# A nanobody against a peptide chain release factor domain-containing protein

The nanobody covers an acidic, largely helical surface of its target, a peptide chain release factor domain-containing protein from Alphaproteobacteria. Leucines and a tryptophan lie among the aspartates and glutamates there.

Target sequence: MQAETLAAIEAIKSAINLLRKHVGWDTALGRAAALEAQISSPNFWDSQENAQRVMREKTHLDQQIAAITELETQLQDQMDLIQLAEEENDTELVDEANAELARWLKSLAKNSLKACCLAKRMVITAL

Starting nanobody: DVQLVESGGGLVQPGGSLRLSCAASESNFSSYIMAWYRQGPGEQRELVAVITSEGRTAYADSVKGRFTISRDNAKNMVYLLMSNLRPEDTAVYYCNRLSYLPWGQGTQVTVSS

Structure prediction before any mutation:
């Protein structure tokens, strides 16, 4: 694996960790589940003000969770491709794997993340 | 805008064969590295086979010699020919451009005696 590639992977891992800290990842999934339970309650719309607040909070939290999850999944798949290519001892396949990672990194910088401006900013800074 | 549809799964006895298909709706299909993945019950999704635009292939050790990935760029199709299937091959199989695209529903393969 090229040193440039390793540095990019580590930078994105660091950005994911910062995003998780910002969102409060340890409680985010549980909070999302709790909000969903409220929304599914038969009495949810009894208070219009409470319903609107809960819906806005759920939407915002879901977007943050999705952005982090998408980034993690995409990074893992790029790493898996590189590993598989290296195990084949096929230098052309390794070159293709590194080129694919580079294309993916450029797409992140081009605003391929839709869920959060902060997530986009952190990814761009890491690149 | 780009959709991936997996098909060809089913229930099969150990030692049997299946051919999975992946249809892509995007016109630039021929320039992409395409892959097959699988996810067993309670497991993480794993990469099982890849094929480059030029037809180079690689396989996970667990399927090497039994699975063959191929593509038909004229039809925007990727295939996975699975031979000598084992119970541990039971999983939902997905194709993708390295997680670049939204995941399809996958196609279930069940290997059971």
């Amino acid at each position: 694996m090229q040193a440039e590639t390793l540095a990019a992977i580590e930078a994105i891992k660091s950005a994911i960790n910062l995003l998780r800290k910002h969102v409060g990842w340890d409680t985010a999934l549980g909070r999302a589940a709790a909000l969903e339970a409220q929304i599914s309650s038969p009495n949810f719309w009894d208070s219009q003000e409470n319903a609107q607040r809960v819906m806005r909070e759920k939407t915002h939290l879901d977007q943050q969770i999705a952005a982090i999850t998408e980034l993690e999944t995409q990074l893992q798949d790029q790493m898996d491709l590189i590993q598989l290519a290296e195990e084949e001892n096929d230098t052309e396949l390794v070159d293709e794997a590194n080129a694919e990672l580079a294309r993916w990194l450029k797409s992140l910088a081009k605003n391929s993340l839709k869920a959060c401006c902060l997530a986009k900013r952190m990814v761009i800074t890491a690149l | 805008d780009v959709q991936l549809v997996e098909s060809g799964g089913g229930l099969v006895q150990p030692g049997g064969s299946l051919r999975l298909s992946c249809a892509a709706s995007e016109s630039n299909f021929s320039s992409y590295i395409m892959a097959w993945y699988r996810q067993g019950p309670g497991e993480q999704r794993e990469l099982v086979a890849v094929i480059t635009s030029e037809g180079r292939t690689a396989y996970a050790d667990s399927v090497k010699g039994r699975f063959t990935i191929s593509r038909d760029n004229a039809k925007n199709m990727v295939y996975l020919l699975m031979s000598n299937l084992r119970p541990e091959d039971t999983a939902v199989y997905y194709c993708n451009r390295l997680s670049y695209l939204p995941w399809g529903q996958g196609t279930q393969v069940t290997v059971s005696s």

All structures and binding effects here are computed, not measured. Numbering is sequential along each chain and follows no antibody scheme. Every change is in the binder, and each mutant builds on the running best, initially the starting nanobody.

## 1. L98S/S99L

In CDR3, L98 rests against target E100, and S99 hydrogen-bonds to target D77. Predicted affinity falls far below the running best. No reliable pose emerges, so contacts cannot explain the drop.

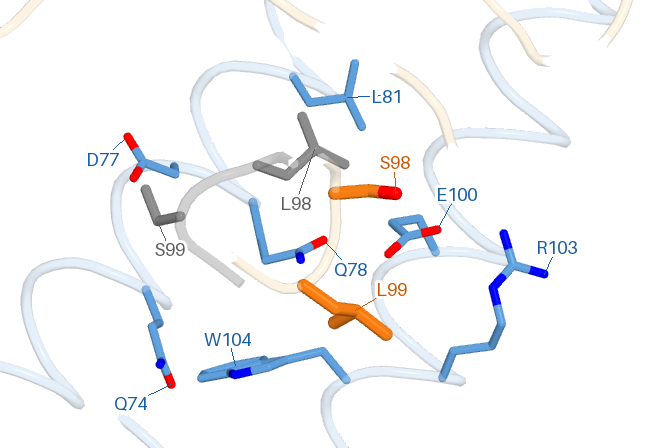
L98S/S99L laid onto the earlier pose near target D77 and E100, with old side chains gray, new ones orange and target residues blue. Here and below, any dashes link polar atoms that lie close in one sampled model; the discussion ignores those that don't recur across predictions.

## 2. T52D/Y100K

T52 in CDR2 grazes target L93, while Y100 in CDR3 lies against target W104. The modelled grip loosens greatly, and the binder's placement becomes uncertain. Adding an acid near an acidic surface could hurt, as could removing an aromatic ring.

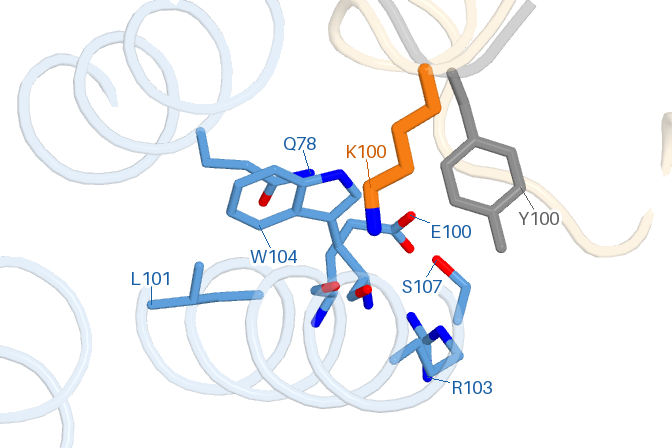
Y100K laid onto the earlier pose near target W104.

## 3. I33V/A58L/S99L

I33 in CDR1 touches target E100, A58 in CDR2 sits against target L84 and E88, and S99 bonds to target D77. Versus the running best, this mutant is predicted to bind far worse. It has no dependable pose, though leucine may crowd the space alanine fits.

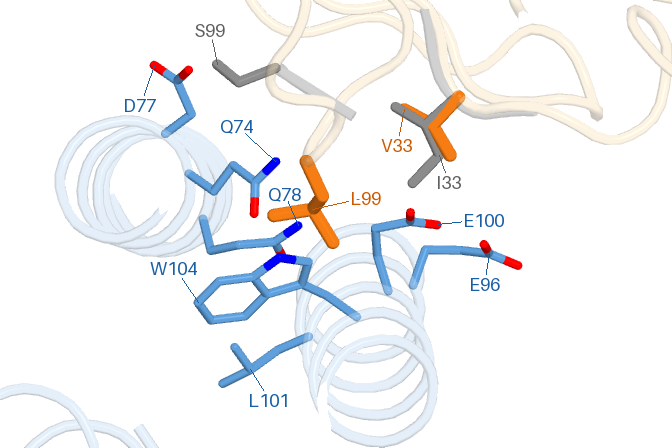
I33V and S99L laid onto the earlier pose near target D77 and E100.

## 4. Y59L/S99I

Y59 in CDR2 brushes target L84 and E88, and S99 supplies the hydroxyl that meets target D77. There is reason to expect much weaker binding. The complex is too uncertain to show why.

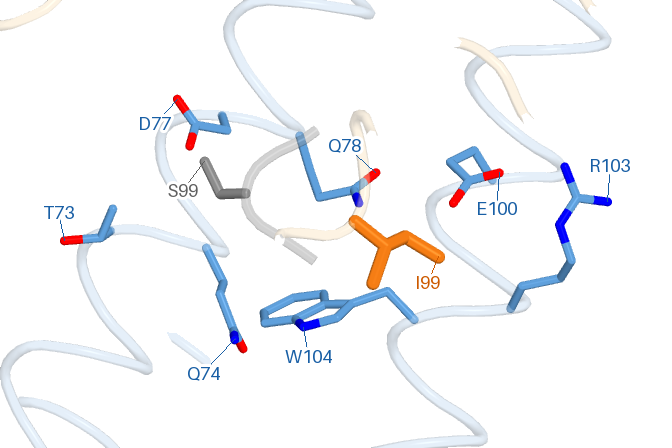
S99I laid onto the earlier pose near target Q74 and D77.

## 5. R56K/Y100K

R56 in CDR2 forms salt bridges with target D90 and E92, and Y100 contacts target W104. The affinity prediction is a steep decline, with no trustworthy pose. Lysine keeps the charge but may bridge two acids less well than arginine's forked tip; Y100K could equally be responsible.

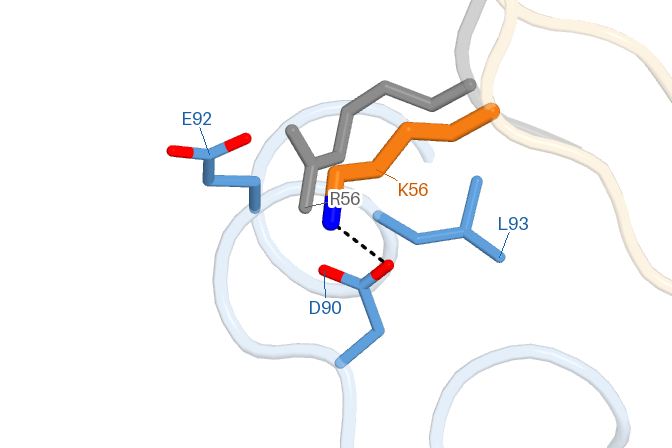
R56K beside target D90, E92 and L93.

## 6. R56Y/S99L

Both old residues engage target acids: R56 pairs with D90 and E92, and S99 with D77. The predicted hold on the target slackens sharply. No clear pose results, but tyrosine cannot form arginine's salt bridges, which may contribute.

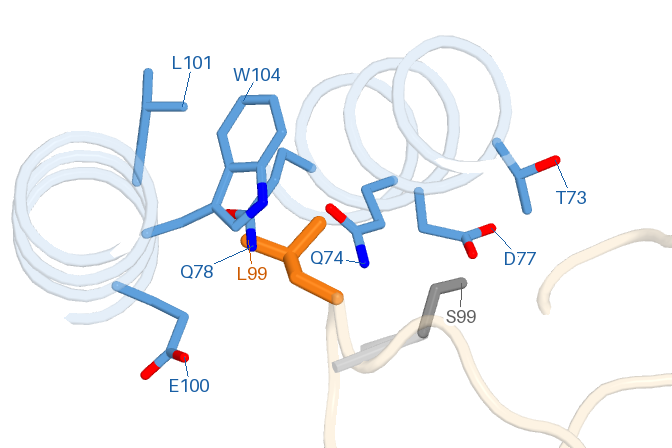
S99L laid onto the earlier pose near target Q74 and D77.

## 7. A58L/L98I/Y100W

A58 meets target L84 and E88, L98 meets target E100, and Y100 meets target W104. Against the running best, computed binding is far poorer. Placement is unreliable, and the added bulk at 58 or 100 is only a possible cause.

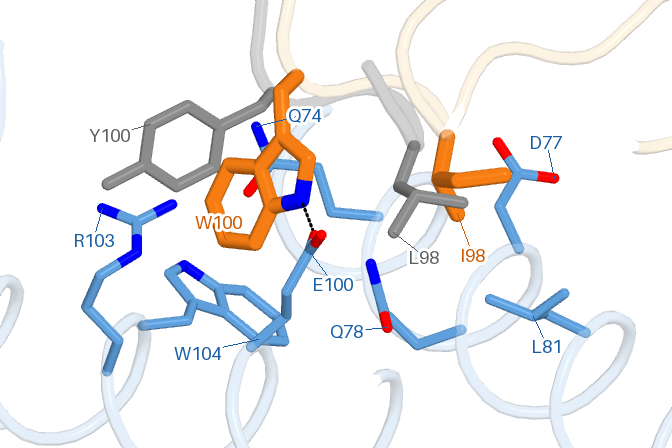
L98I and Y100W near target E100 and W104.

## 8. V50L/T52R/Y59Q

In CDR2, V50 leans on target L81, T52 skims target L93, and Y59 lightly touches target L84 and E88. Binding is expected to weaken greatly, and no convincing complex forms. The longer side chains at 50 and 52 may not fit.

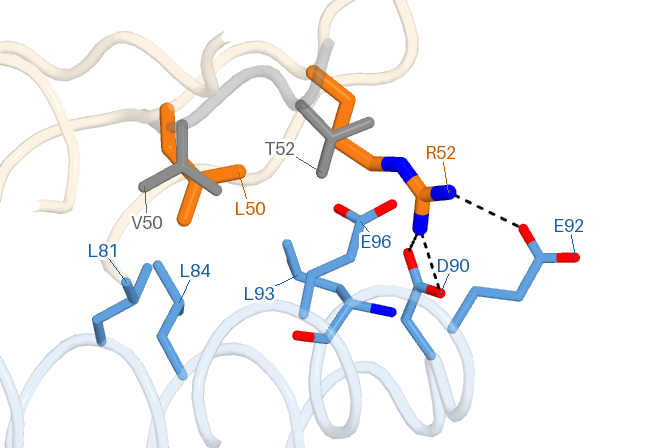
V50L and T52R near target L81 and L93.

## 9. I33M/R56F

I33 lies against target E100, and R56 bridges target D90 and E92. Predicted affinity drops far below the running best, leaving the pose unresolved. Losing the positive charge at 56 is again a plausible factor.

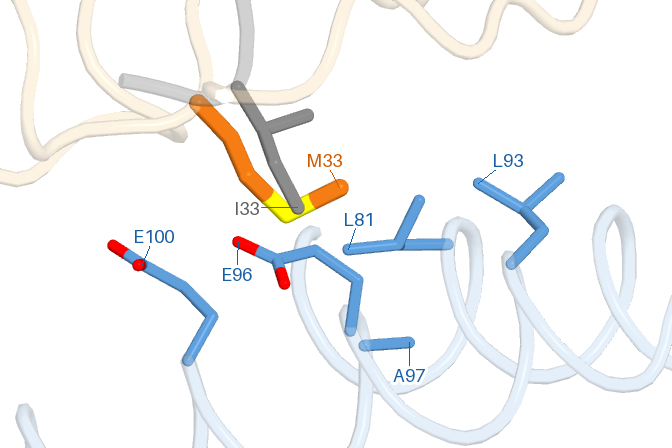
I33M near target L81, A97 and E100.

## 10. Y59L/S99L

Y59 sits at the edge of target L84 and E88, while S99 hydrogen-bonds to target D77. The modelled grip becomes much looser. Without a credible pose, the cause stays open.

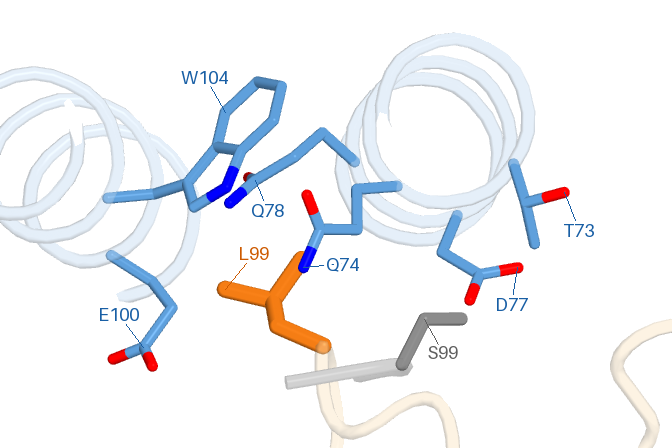
S99L among target Q74, D77 and W104.

## 11. E54R/S99L

E54 in CDR2 has no consistent target contact, and S99 has its bond to target D77. This mutant is predicted to bind better and becomes the running best, carrying both changes forward.

L99 nestles among target Q74, D77, Q78, E100 and W104, with backbone hydrogen bonds to Q74 and D77. Binder L98 shifts from target E100 to D77, binder L101 gains target E70, and binder Y100 leaves target W104. R54 only grazes target E96, but reversing its charge may ease repulsion from the acidic surface. Since S99L fares badly with other partners, its value seems to depend on context.

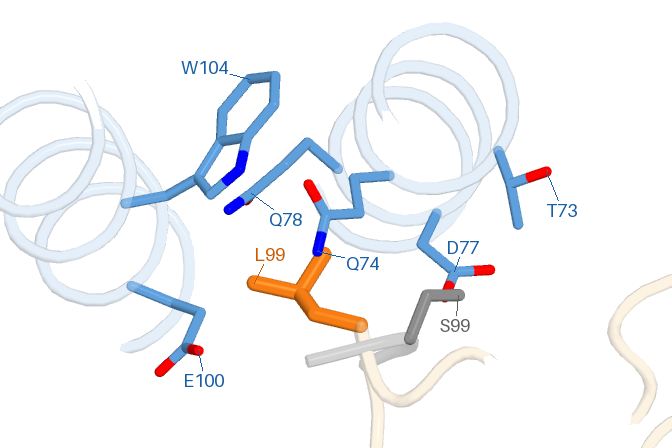
S99L among target Q74, D77, Q78, E100 and W104.

## 12. R56Y/Y59L/L101R

R56 bridges target D90 and E92, Y59 now makes a backbone hydrogen bond to target E88, and binder L101 in CDR3 lies along target E70, T73 and Q74. Much weaker binding is expected, with no reliable pose. A new arginine at 101 apparently cannot rescue this combination.

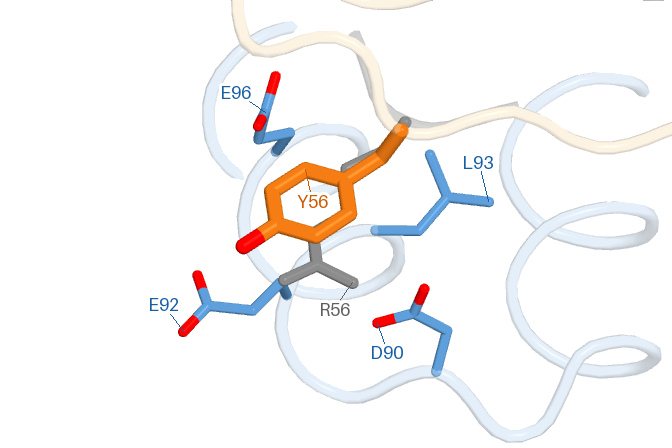
R56Y beside target D90 and E92.

## 13. V50W/T52R/R54Y

V50 contacts target L81, T52 now touches and hydrogen-bonds to target E96, and R54 brushes that same glutamate. The affinity prediction is a large decline, and placement is uncertain. Crowding at 50 or 52, or the lost charge at 54, could account for it.

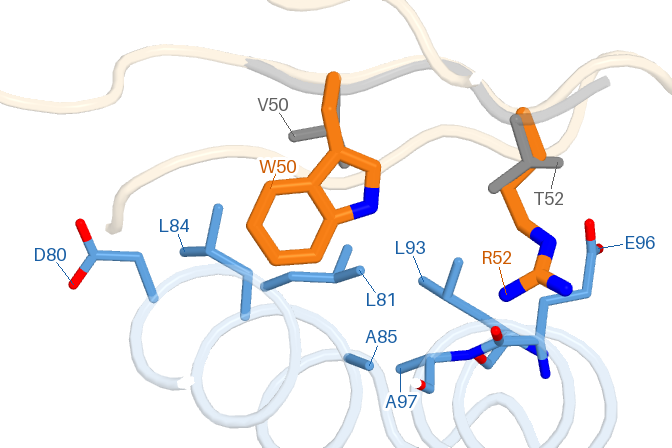
V50W and T52R laid onto the earlier pose near target L81 and E96.

## 14. Y59L/L99F/L101Y

Y59 bonds through the backbone to target E88, L99 fills the space between target Q74 and W104, and binder L101 covers target E70, T73 and Q74. The predicted grip loosens greatly. No dependable pose shows whether the new rings are too bulky or Y59L is at fault.

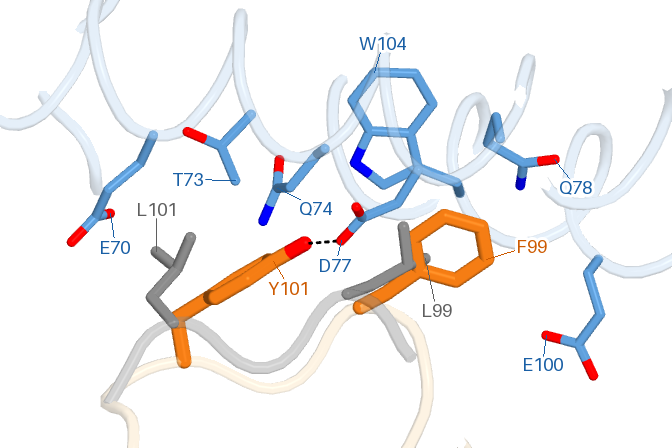
L99F and L101Y near target E70, Q74 and W104.

## 15. R54D/L99S

R54 skims target E96, and L99 contacts target Q74, D77, Q78, E100 and W104. Versus the running best, modelled binding is far worse. D54 makes no lasting contact. S99 hydrogen-bonds to target Q74 and D77 but misses Q78, E100 and W104, and binder T52 loses target E96. Reduced packing and an added negative charge probably outweigh those bonds.

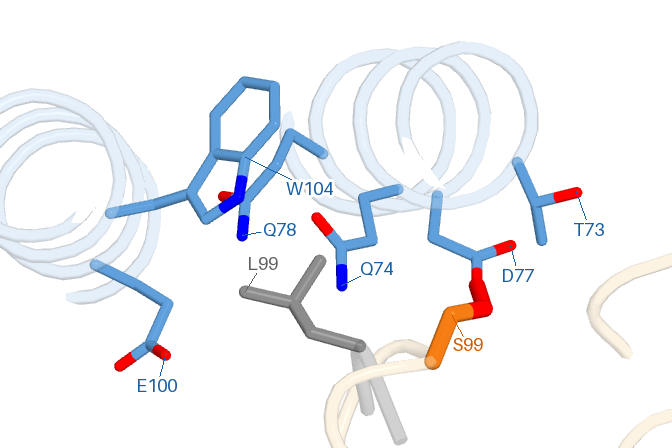
L99S near target T73, Q74 and D77.

## 16. L98N/L99S

L98 rests on target D77 and L81, while L99 spans target Q74 to W104. There is reason to expect much weaker binding. N98 keeps target L81 and hydrogen-bonds to Q78, whereas S99 reaches only target D77. Binder Y100 regains target W104, as in the starting design. R54 is retained, so its charge alone seems insufficient when CDR3 loses both leucines.

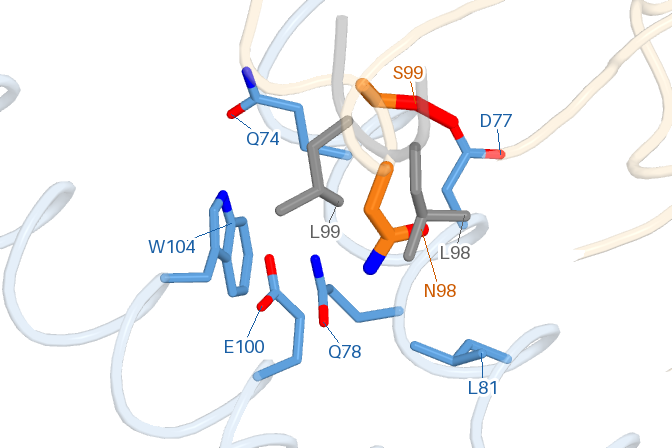
L98N and L99S near target D77, Q78 and L81.

## 17. T52S/R54D/L99N

T52 bonds to target E96, R54 grazes it, and L99 sits between target Q74 and W104. Predicted affinity declines from the running best. S52 only brushes target L93 and E96, although binder S53 gains a hydrogen bond to E96. N99 retains just target Q74 and W104, and D54 lies close to target E92 and E96. Repulsion and sparser packing are likely costs.

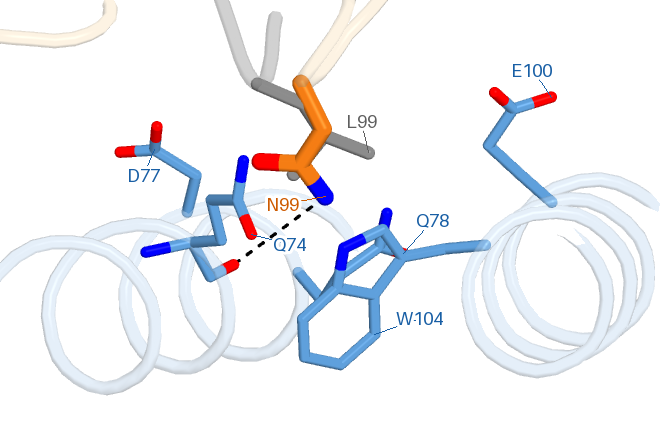
L99N near target Q74 and W104.

## 18. S31G/T52S/L98S

S31 in CDR1 has no regular target contact, T52 bonds to target E96, and L98 lies on target D77 and L81. The modelled grip tightens, and all three changes pass into the new running best.

S98 hydrogen-bonds to target E100, while G31 and S52 make only glancing contacts. Binder I33 gains packing against target E96 and A97 and a backbone hydrogen bond to E100, although binder Y37 and Y59 lose hydrogen bonds. Smaller side chains may let CDR1 settle closer, but no single change can be credited.

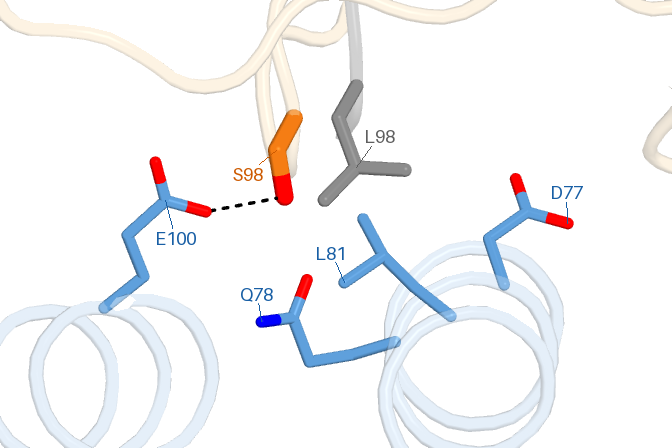
L98S near target D77, L81 and E100.

## 19. I33V/L99K

I33 now touches target L81, E96, A97 and E100, and L99 touches target Q74, Q78, E100 and W104. This mutant is predicted to bind far worse than the running best and has no trustworthy pose. Shortening one hydrophobic side chain and charging the other may disrupt both patches.

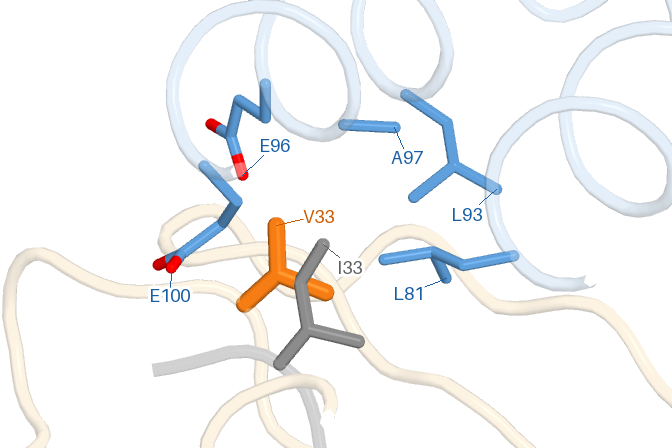
I33V near target L81, E96, A97 and E100.

## What the target favors

The overall best is mutant 18, carrying S31G/T52S/E54R/L98S/S99L. It is predicted to bind far better than the start, with moderate confidence in its interface.

Final nanobody: DVQLVESGGGLVQPGGSLRLSCAASESNFSGYIMAWYRQGPGEQRELVAVISSRGRTAYADSVKGRFTISRDNAKNMVYLLMSNLRPEDTAVYYCNRSLYLPWGQGTQVTVSS

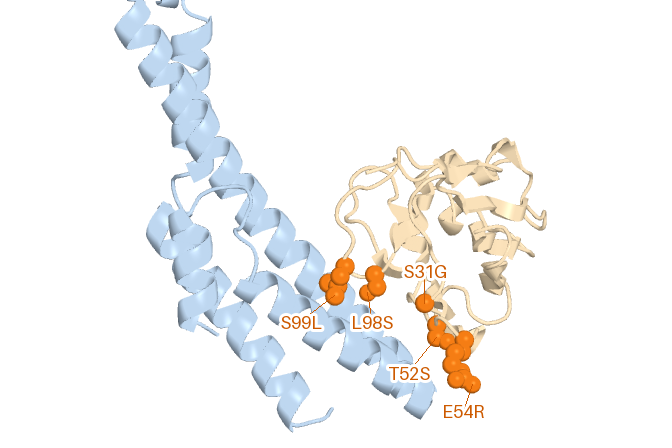
The final complex, with the target pale blue, the binder pale orange and side chains that differ from the start as orange spheres.

Every mutant combines changes, so preferences at single positions are inferences. The predictions favor arginines facing the acidic patch: in the final design, binder R56 pairs with target D90 and E92, and binder R54 with E92. Framework K64 adds a salt bridge to target E88.

They also favor moderately sized hydrophobic side chains along the helices. Binder I33, L47, V50 and A58 together cover target L81, L84 and A97, binder L99 fits between target Q74 and W104, and binder L101 lies on target E70 and Q74. Small polar residues suit the positions between, with binder S53 bonding to target E96 and binder S98 to target E100. S98 and L99 succeed together only alongside the other retained changes.

The predictions disfavor combinations that put an acid at binder position 52 or 54, enlarge 50, 52 or 58, or replace I33, R56, Y59, Y100 or L101. Once leucine is established at 99, every mutant that replaces it fares worse.